The target is precorrin-6x reductase from Gammaproteobacteria: MNILILGGTSDARKVVKGLDQKGLLIDNRVIYSVAGLVRIPQLPCEVISGGFSQHGGLETYLKDEQIDLLLDVTHPFAQTMSTSAVRAAKTLGLPCWRFHREAWKAQQGDKWQSFTDMQSLIAAAESYKAVLLTAGQLSQQEIDQFSVYAQHNGQKQVFRTAAPAQATLPDSMQWLKAIGPFNHQDERALLEKHRTDLLISKNSGGAATEAKLIAARELGIEVFMLERPELPEADQIFRDITDCVDAIGTRVNESR

The starting design is an 89-residue minibinder: GIEEKVDKFEDKYDYLKKLIKEGKTGEEVREPVYQVLKAFQNFAKEAEKIPDYGDNDDINEVFDYFYRIYFSLKRRYSYFGELYKEVDQ

The site consists mostly of target loops. It includes hydrophobic spots at Leu37, Val38 and Ile179, basic residues such as Arg13, Arg39 and Arg101, and a polar patch at His75 and Ser204. All structures here are computed, and every verdict on binding is a prediction rather than a measurement. Each replacement is made in the binder and judged against the parent sequence, meaning the best design so far.

## Mutant 1: Glu61 to Leu, Val87 to Phe

According to the prediction, Glu61 to Leu with Val87 to Phe makes the binder worse at holding the target. Glu61, in helix 3, hydrogen-bonds to the target's Gln137 and the backbone of Ala162 and Ala163, which leucine's side chain cannot do. Position 87 loses a faint contact with target Val38, and the binder shifts. The blame cannot be assigned to either replacement alone.

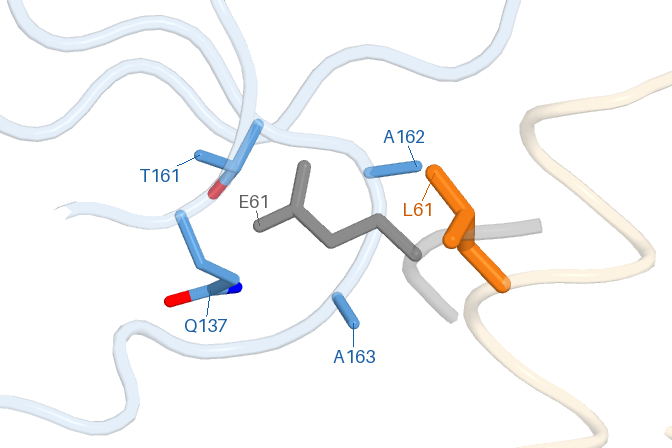
Glu61 to Leu near target Gln137 and Thr161 to Ala163, with the old side chain gray, the new one orange and target residues blue. Only one of the repeated predictions is pictured each time, with dashes for its possible hydrogen bonds; the description keeps to bonds found in a majority of the models.

## Mutant 2: Phe63 to Leu

With Phe63 to Leu, the binder is predicted to hold the target about as firmly. Neither side chain makes a lasting target contact from this helix 3 position, which probably explains the tolerance.

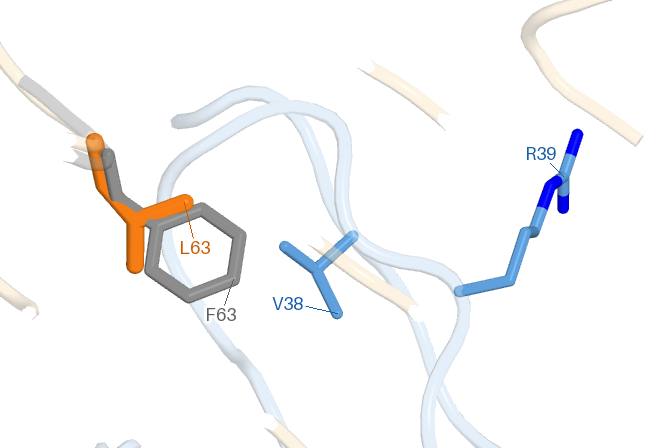
Phe63 to Leu, with target Val38 and Arg39.

## Mutant 3: Ala44 to Glu

Taken alone, Ala44 to Glu may well leave predicted binding unchanged. Alanine, in helix 2, rests against target Arg39. Glutamate also reaches target Val38, but forms no salt bridge with the arginine.

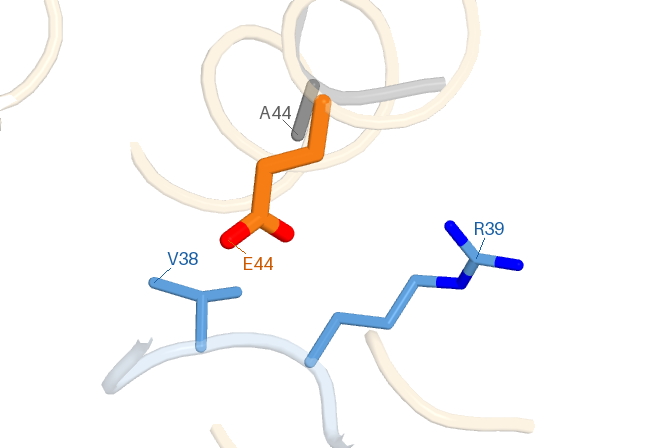
Ala44 to Glu beside target Val38 and Arg39.

## Mutant 4: Asp57 to Asn

Asp57 to Asn is expected to be detrimental to binding. Both residues hydrogen-bond from helix 3 to the target's His75 and Ser204, but asparagine loses the contact with target Lys202. Their shapes are similar, so the negative charge near that lysine is probably what matters.

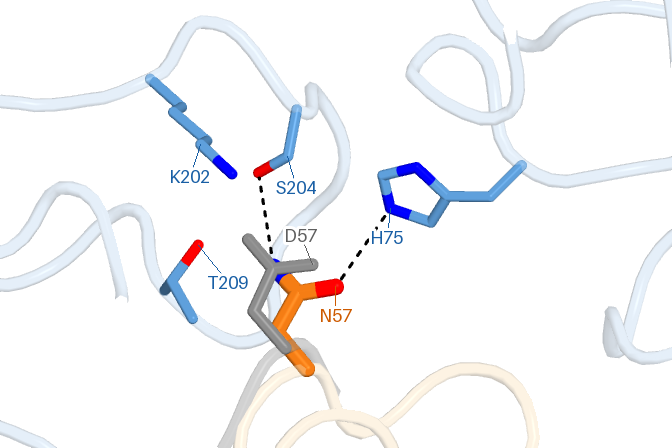
Asp57 to Asn among target His75, Lys202, Ser204 and Thr209.

## Mutant 5: Gly54 to Glu

Modelling Gly54 to Glu suggests better binding. The loop glycine only grazes the target's Gly8 and Thr9. Glutamate lies against both and forms a salt bridge with target Arg13, while its backbone hydrogen-bonds to target His75. Binder Asp52 also pairs with that arginine. A polar side chain seems to settle this loop against the target, and the mutant becomes the parent sequence.

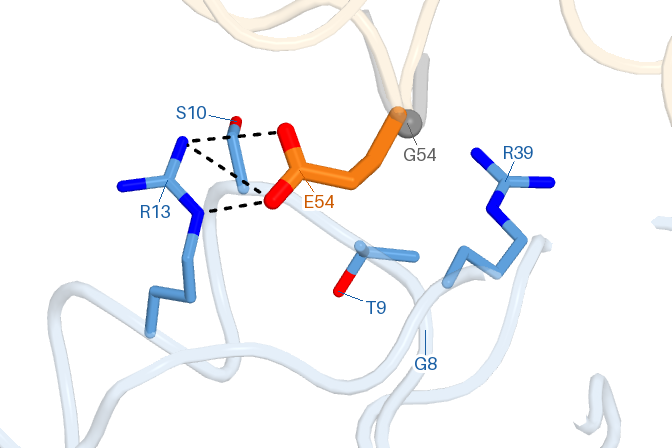
Gly54 to Glu near target Gly8, Thr9, Ser10 and Arg13.

## Mutant 6: Asp57 to Ile, Phe63 to Glu

The prediction is that Asp57 to Ile with Phe63 to Glu weakens the binder's hold. Isoleucine touches target Thr209 but gives up the hydrogen bond to target Ser204. Phe63, which in this parent leans on target Arg39, gives way to a salt bridge. Mutant 4 makes the loss of Asp57 the likelier cause.

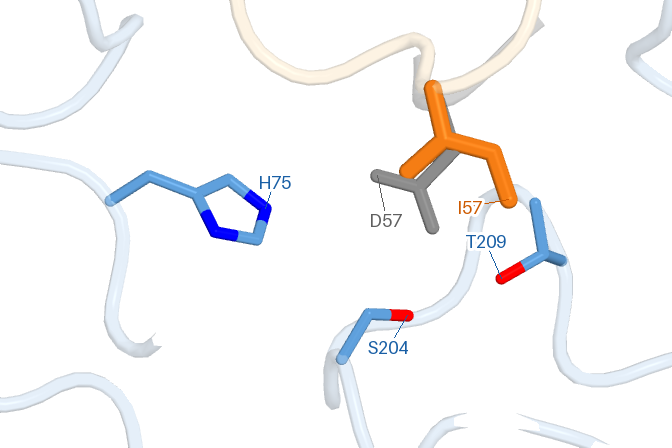
Asp57 to Ile, with target His75, Ser204 and Thr209.

## Mutant 7: Phe40 to Ala, Tyr67 to Asp

With Phe40 to Ala and Tyr67 to Asp, the modelled binder holds the target more firmly. Alanine keeps helix 2 in contact with target Val38. In helix 3, Tyr67 only brushes target Leu37, whereas aspartate sits against the target's Gly36 and hydrogen-bonds to the backbone of Leu37 and Val38.

A short carboxylate suits exposed backbone NH groups, and removing two rings may let the target loop fit more closely: binder Phe63 and Tyr70 now meet Val38 too. Neither replacement is tested separately, and both enter the parent sequence.

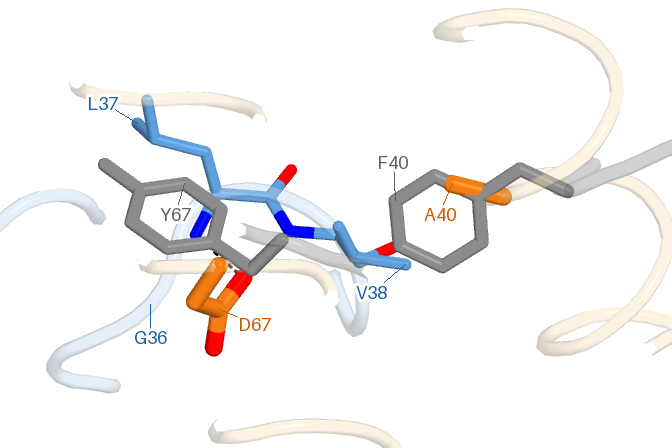
Tyr67 to Asp and Phe40 to Ala around target Gly36, Leu37 and Val38.

## Mutant 8: Glu61 to Val, Phe63 to Asp

Taken together, Glu61 to Val and Phe63 to Asp may well match the parent sequence in predicted binding. Valine loses the glutamate's hydrogen bonds, while Asp63 trades packing against the target's Val38 and Arg39 for a salt bridge to the latter. Gains and losses may cancel, so this does not show that Glu61 is dispensable.

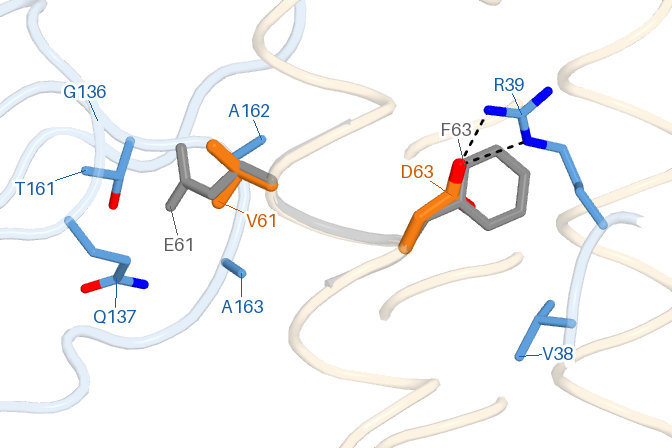
Glu61 to Val and Phe63 to Asp, with target Val38, Arg39, Gln137 and Ala163.

## Mutant 9: Phe66 to Met

Phe66 to Met is expected to be neutral for binding. Either side chain only skims target Val38 from helix 3, so little appears to be at stake.

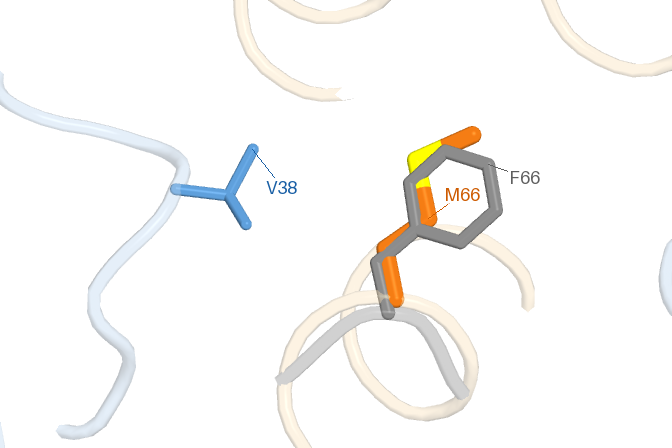
Phe66 to Met near target Val38.

## Mutant 10: Phe71 to Trp

The calculation for Phe71 to Trp suggests unchanged binding. Both rings extend from helix 3 onto the target's Leu37 and Gly50, and the larger one finds no new partner.

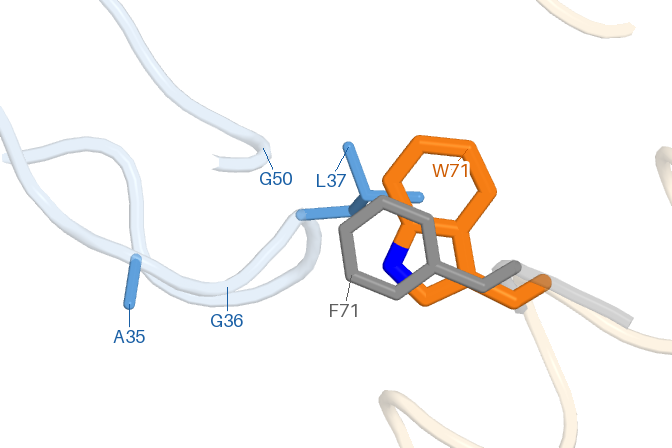
Phe71 to Trp beside target Leu37 and Gly50.

## Mutant 11: Asp55 to Gly, Asp57 to Glu

According to the prediction, Asp55 to Gly with Asp57 to Glu leaves the binder no better or worse at holding the target. Glycine gives up the loop's Asp55 hydrogen bonds to target Ser10 and its salt bridge to target Arg101. Glu57 retains the negative charge and the hydrogen bond to target His75. New contacts, including a hydrogen bond from binder Asp52 to Ser10, may compensate.

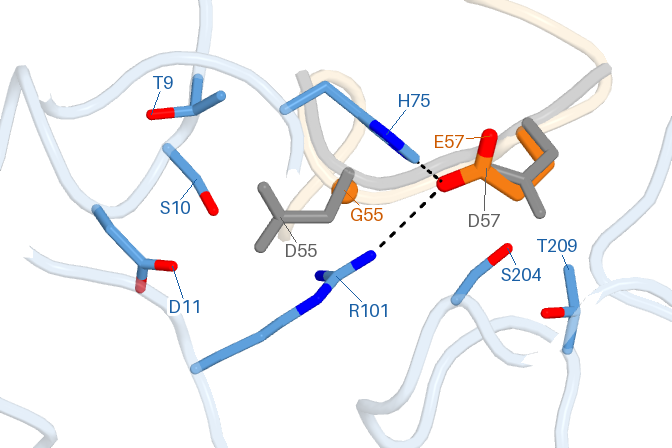
Asp55 to Gly and Asp57 to Glu, with target Ser10, His75, Arg101 and Ser204.

## Mutant 12: Glu54 to Ser

With Glu54 to Ser, the computed hold is about as firm. Serine loses the salt bridge to target Arg13, but stays against the target's Thr9 and Ser10 and hydrogen-bonds to Arg39. Binder Glu48 picks up Arg13 instead, so a charge at position 54 appears optional.

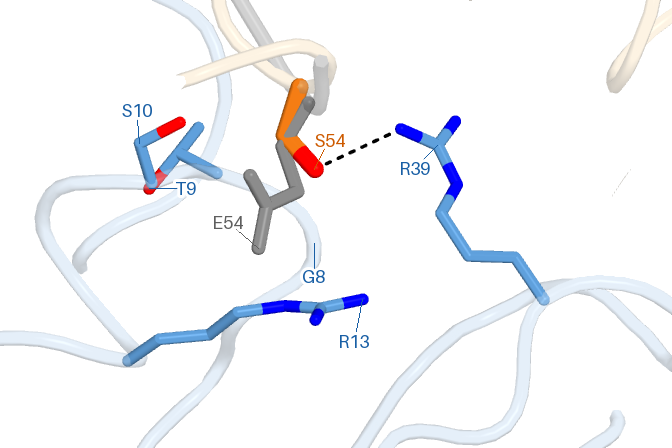
Glu54 to Ser near target Thr9, Ser10, Arg13 and Arg39.

## Mutant 13: Asp64 to Asn

On its own, the Asp64 to Asn variant is predicted to bind about as tightly as the parent sequence. This helix 3 aspartate hardly reaches target Arg39, and asparagine makes no consistent contact, so the charge probably contributes little.

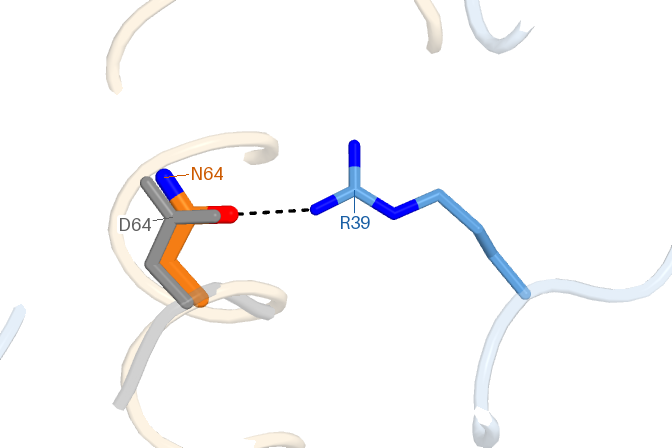
Asp64 to Asn, with target Arg39.

## Mutant 14: Asp55 to Thr

Relative to the parent sequence, Asp55 to Thr is predicted to harm binding. Threonine loses the hydrogen bonds to target Ser10 and the salt bridge to target Arg101, and binder Asp52 no longer pairs with target Arg13. Mutant 11 tolerates similar losses, perhaps because glycine's flexibility or the accompanying Glu57 offers compensation that is missing here.

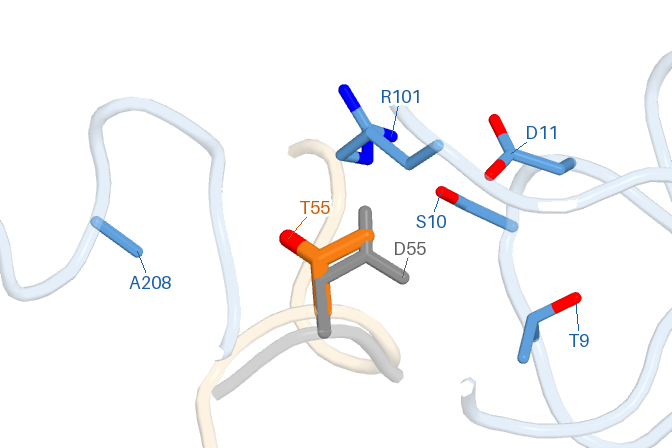
Asp55 to Thr near target Ser10, Asp11 and Arg101.

## Mutant 15: Gln41 to Asn, Ile59 to Met

Modelling Gln41 to Asn with Ile59 to Met points to unchanged binding. Both conservative replacements stay at the margin of contact, position 41 in helix 2 by target Val38 and position 59 in helix 3 by target Ile179.

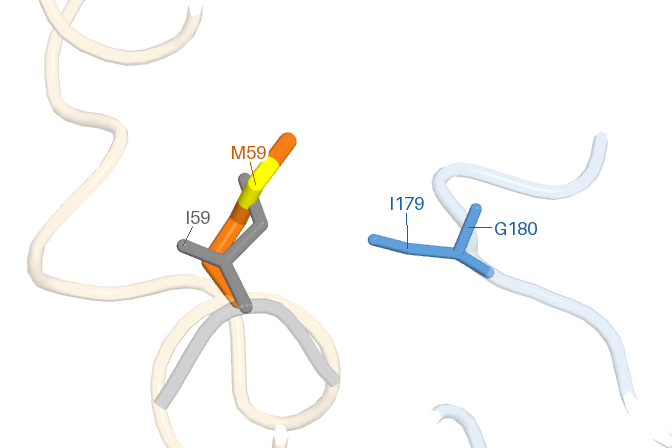
Ile59 to Met beside target Ile179 and Gly180.

## Mutant 16: Asp52 to Asn

By the prediction, Asp52 to Asn neither tightens nor loosens the hold. This loop residue stays against target Ser10 and exchanges salt bridges with the target's Arg13 and Lys14 for a hydrogen bond to Arg13. A neutral polar contact seems sufficient.

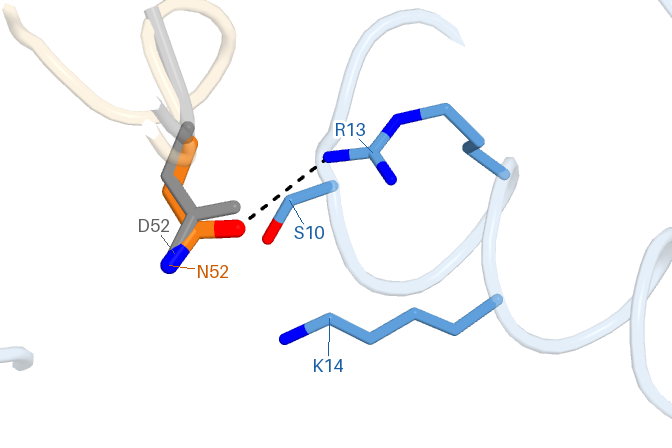
Asp52 to Asn, with target Ser10, Arg13 and Lys14.

## Mutant 17: Gln41 to Lys

With Gln41 to Lys, the binder is predicted to hold the target more firmly. Glutamine scarcely meets target Val38, while lysine lies along it and hydrogen-bonds to its backbone. Binder Tyr84, in helix 4, also gains packing and a backbone hydrogen bond at target Leu37. Lysine's reach may be the reason, since the shorter asparagine, like glutamine, makes only slight contact. This replacement is kept.

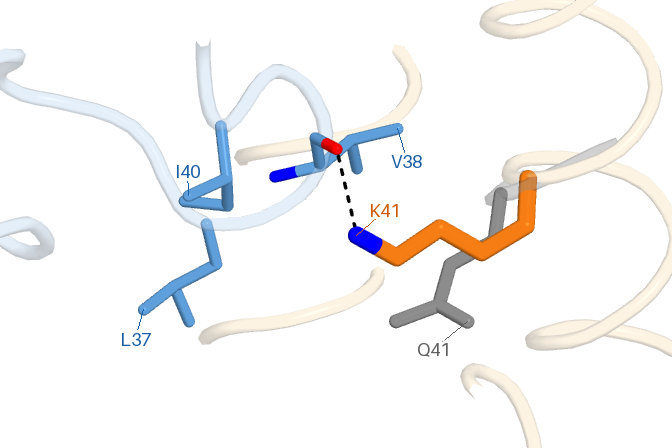
Gln41 to Lys near target Leu37, Val38 and Ile40.

## The resulting design and what the target wants

Mutant 17 is the best overall, with predicted binding far better than the start. It carries Phe40 to Ala, Gln41 to Lys, Gly54 to Glu and Tyr67 to Asp.

Its sequence is: GIEEKVDKFEDKYDYLKKLIKEGKTGEEVREPVYQVLKAAKNFAKEAEKIPDYEDNDDINEVFDYFDRIYFSLKRRYSYFGELYKEVDQ

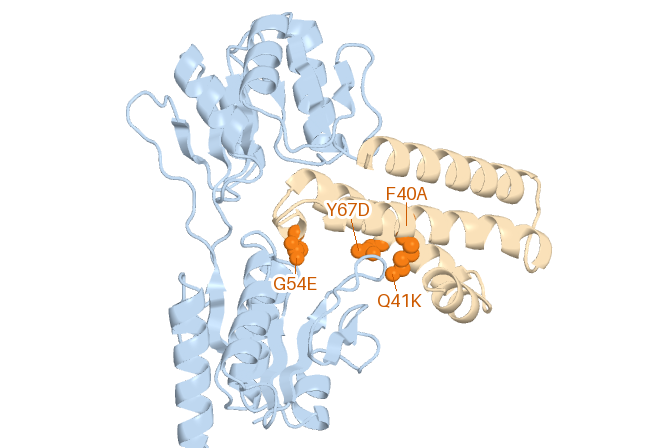
The final complex, with the target pale blue, the binder pale orange and side chains that differ from the start as orange spheres.

The predictions favor a binder that engages both the backbone and the side chains of the target's Gly36 to Val38 loop. That means a short hydrogen-bond acceptor at binder position 67 together with a small residue at 40, a long donor at 41, and aromatic packing from Tyr70 and position 71. Near target Thr9 and Ser10, they favor a polar side chain at 54, either glutamate or serine, and aspartate at 55. Position 57 does best with an acid facing target His75, Lys202 and Ser204. Glu61 is worth keeping for its hydrogen bonds, although it is only changed in paired replacements. Helix 1 also contacts target Lys177 and Ile179, but its contribution is untested.

The predictions argue against glycine at 54, threonine at 55 and removing the charge at 57, and less certainly against leucine at 61. A larger ring at 71 or an extra acid at 44 brings no computed gain.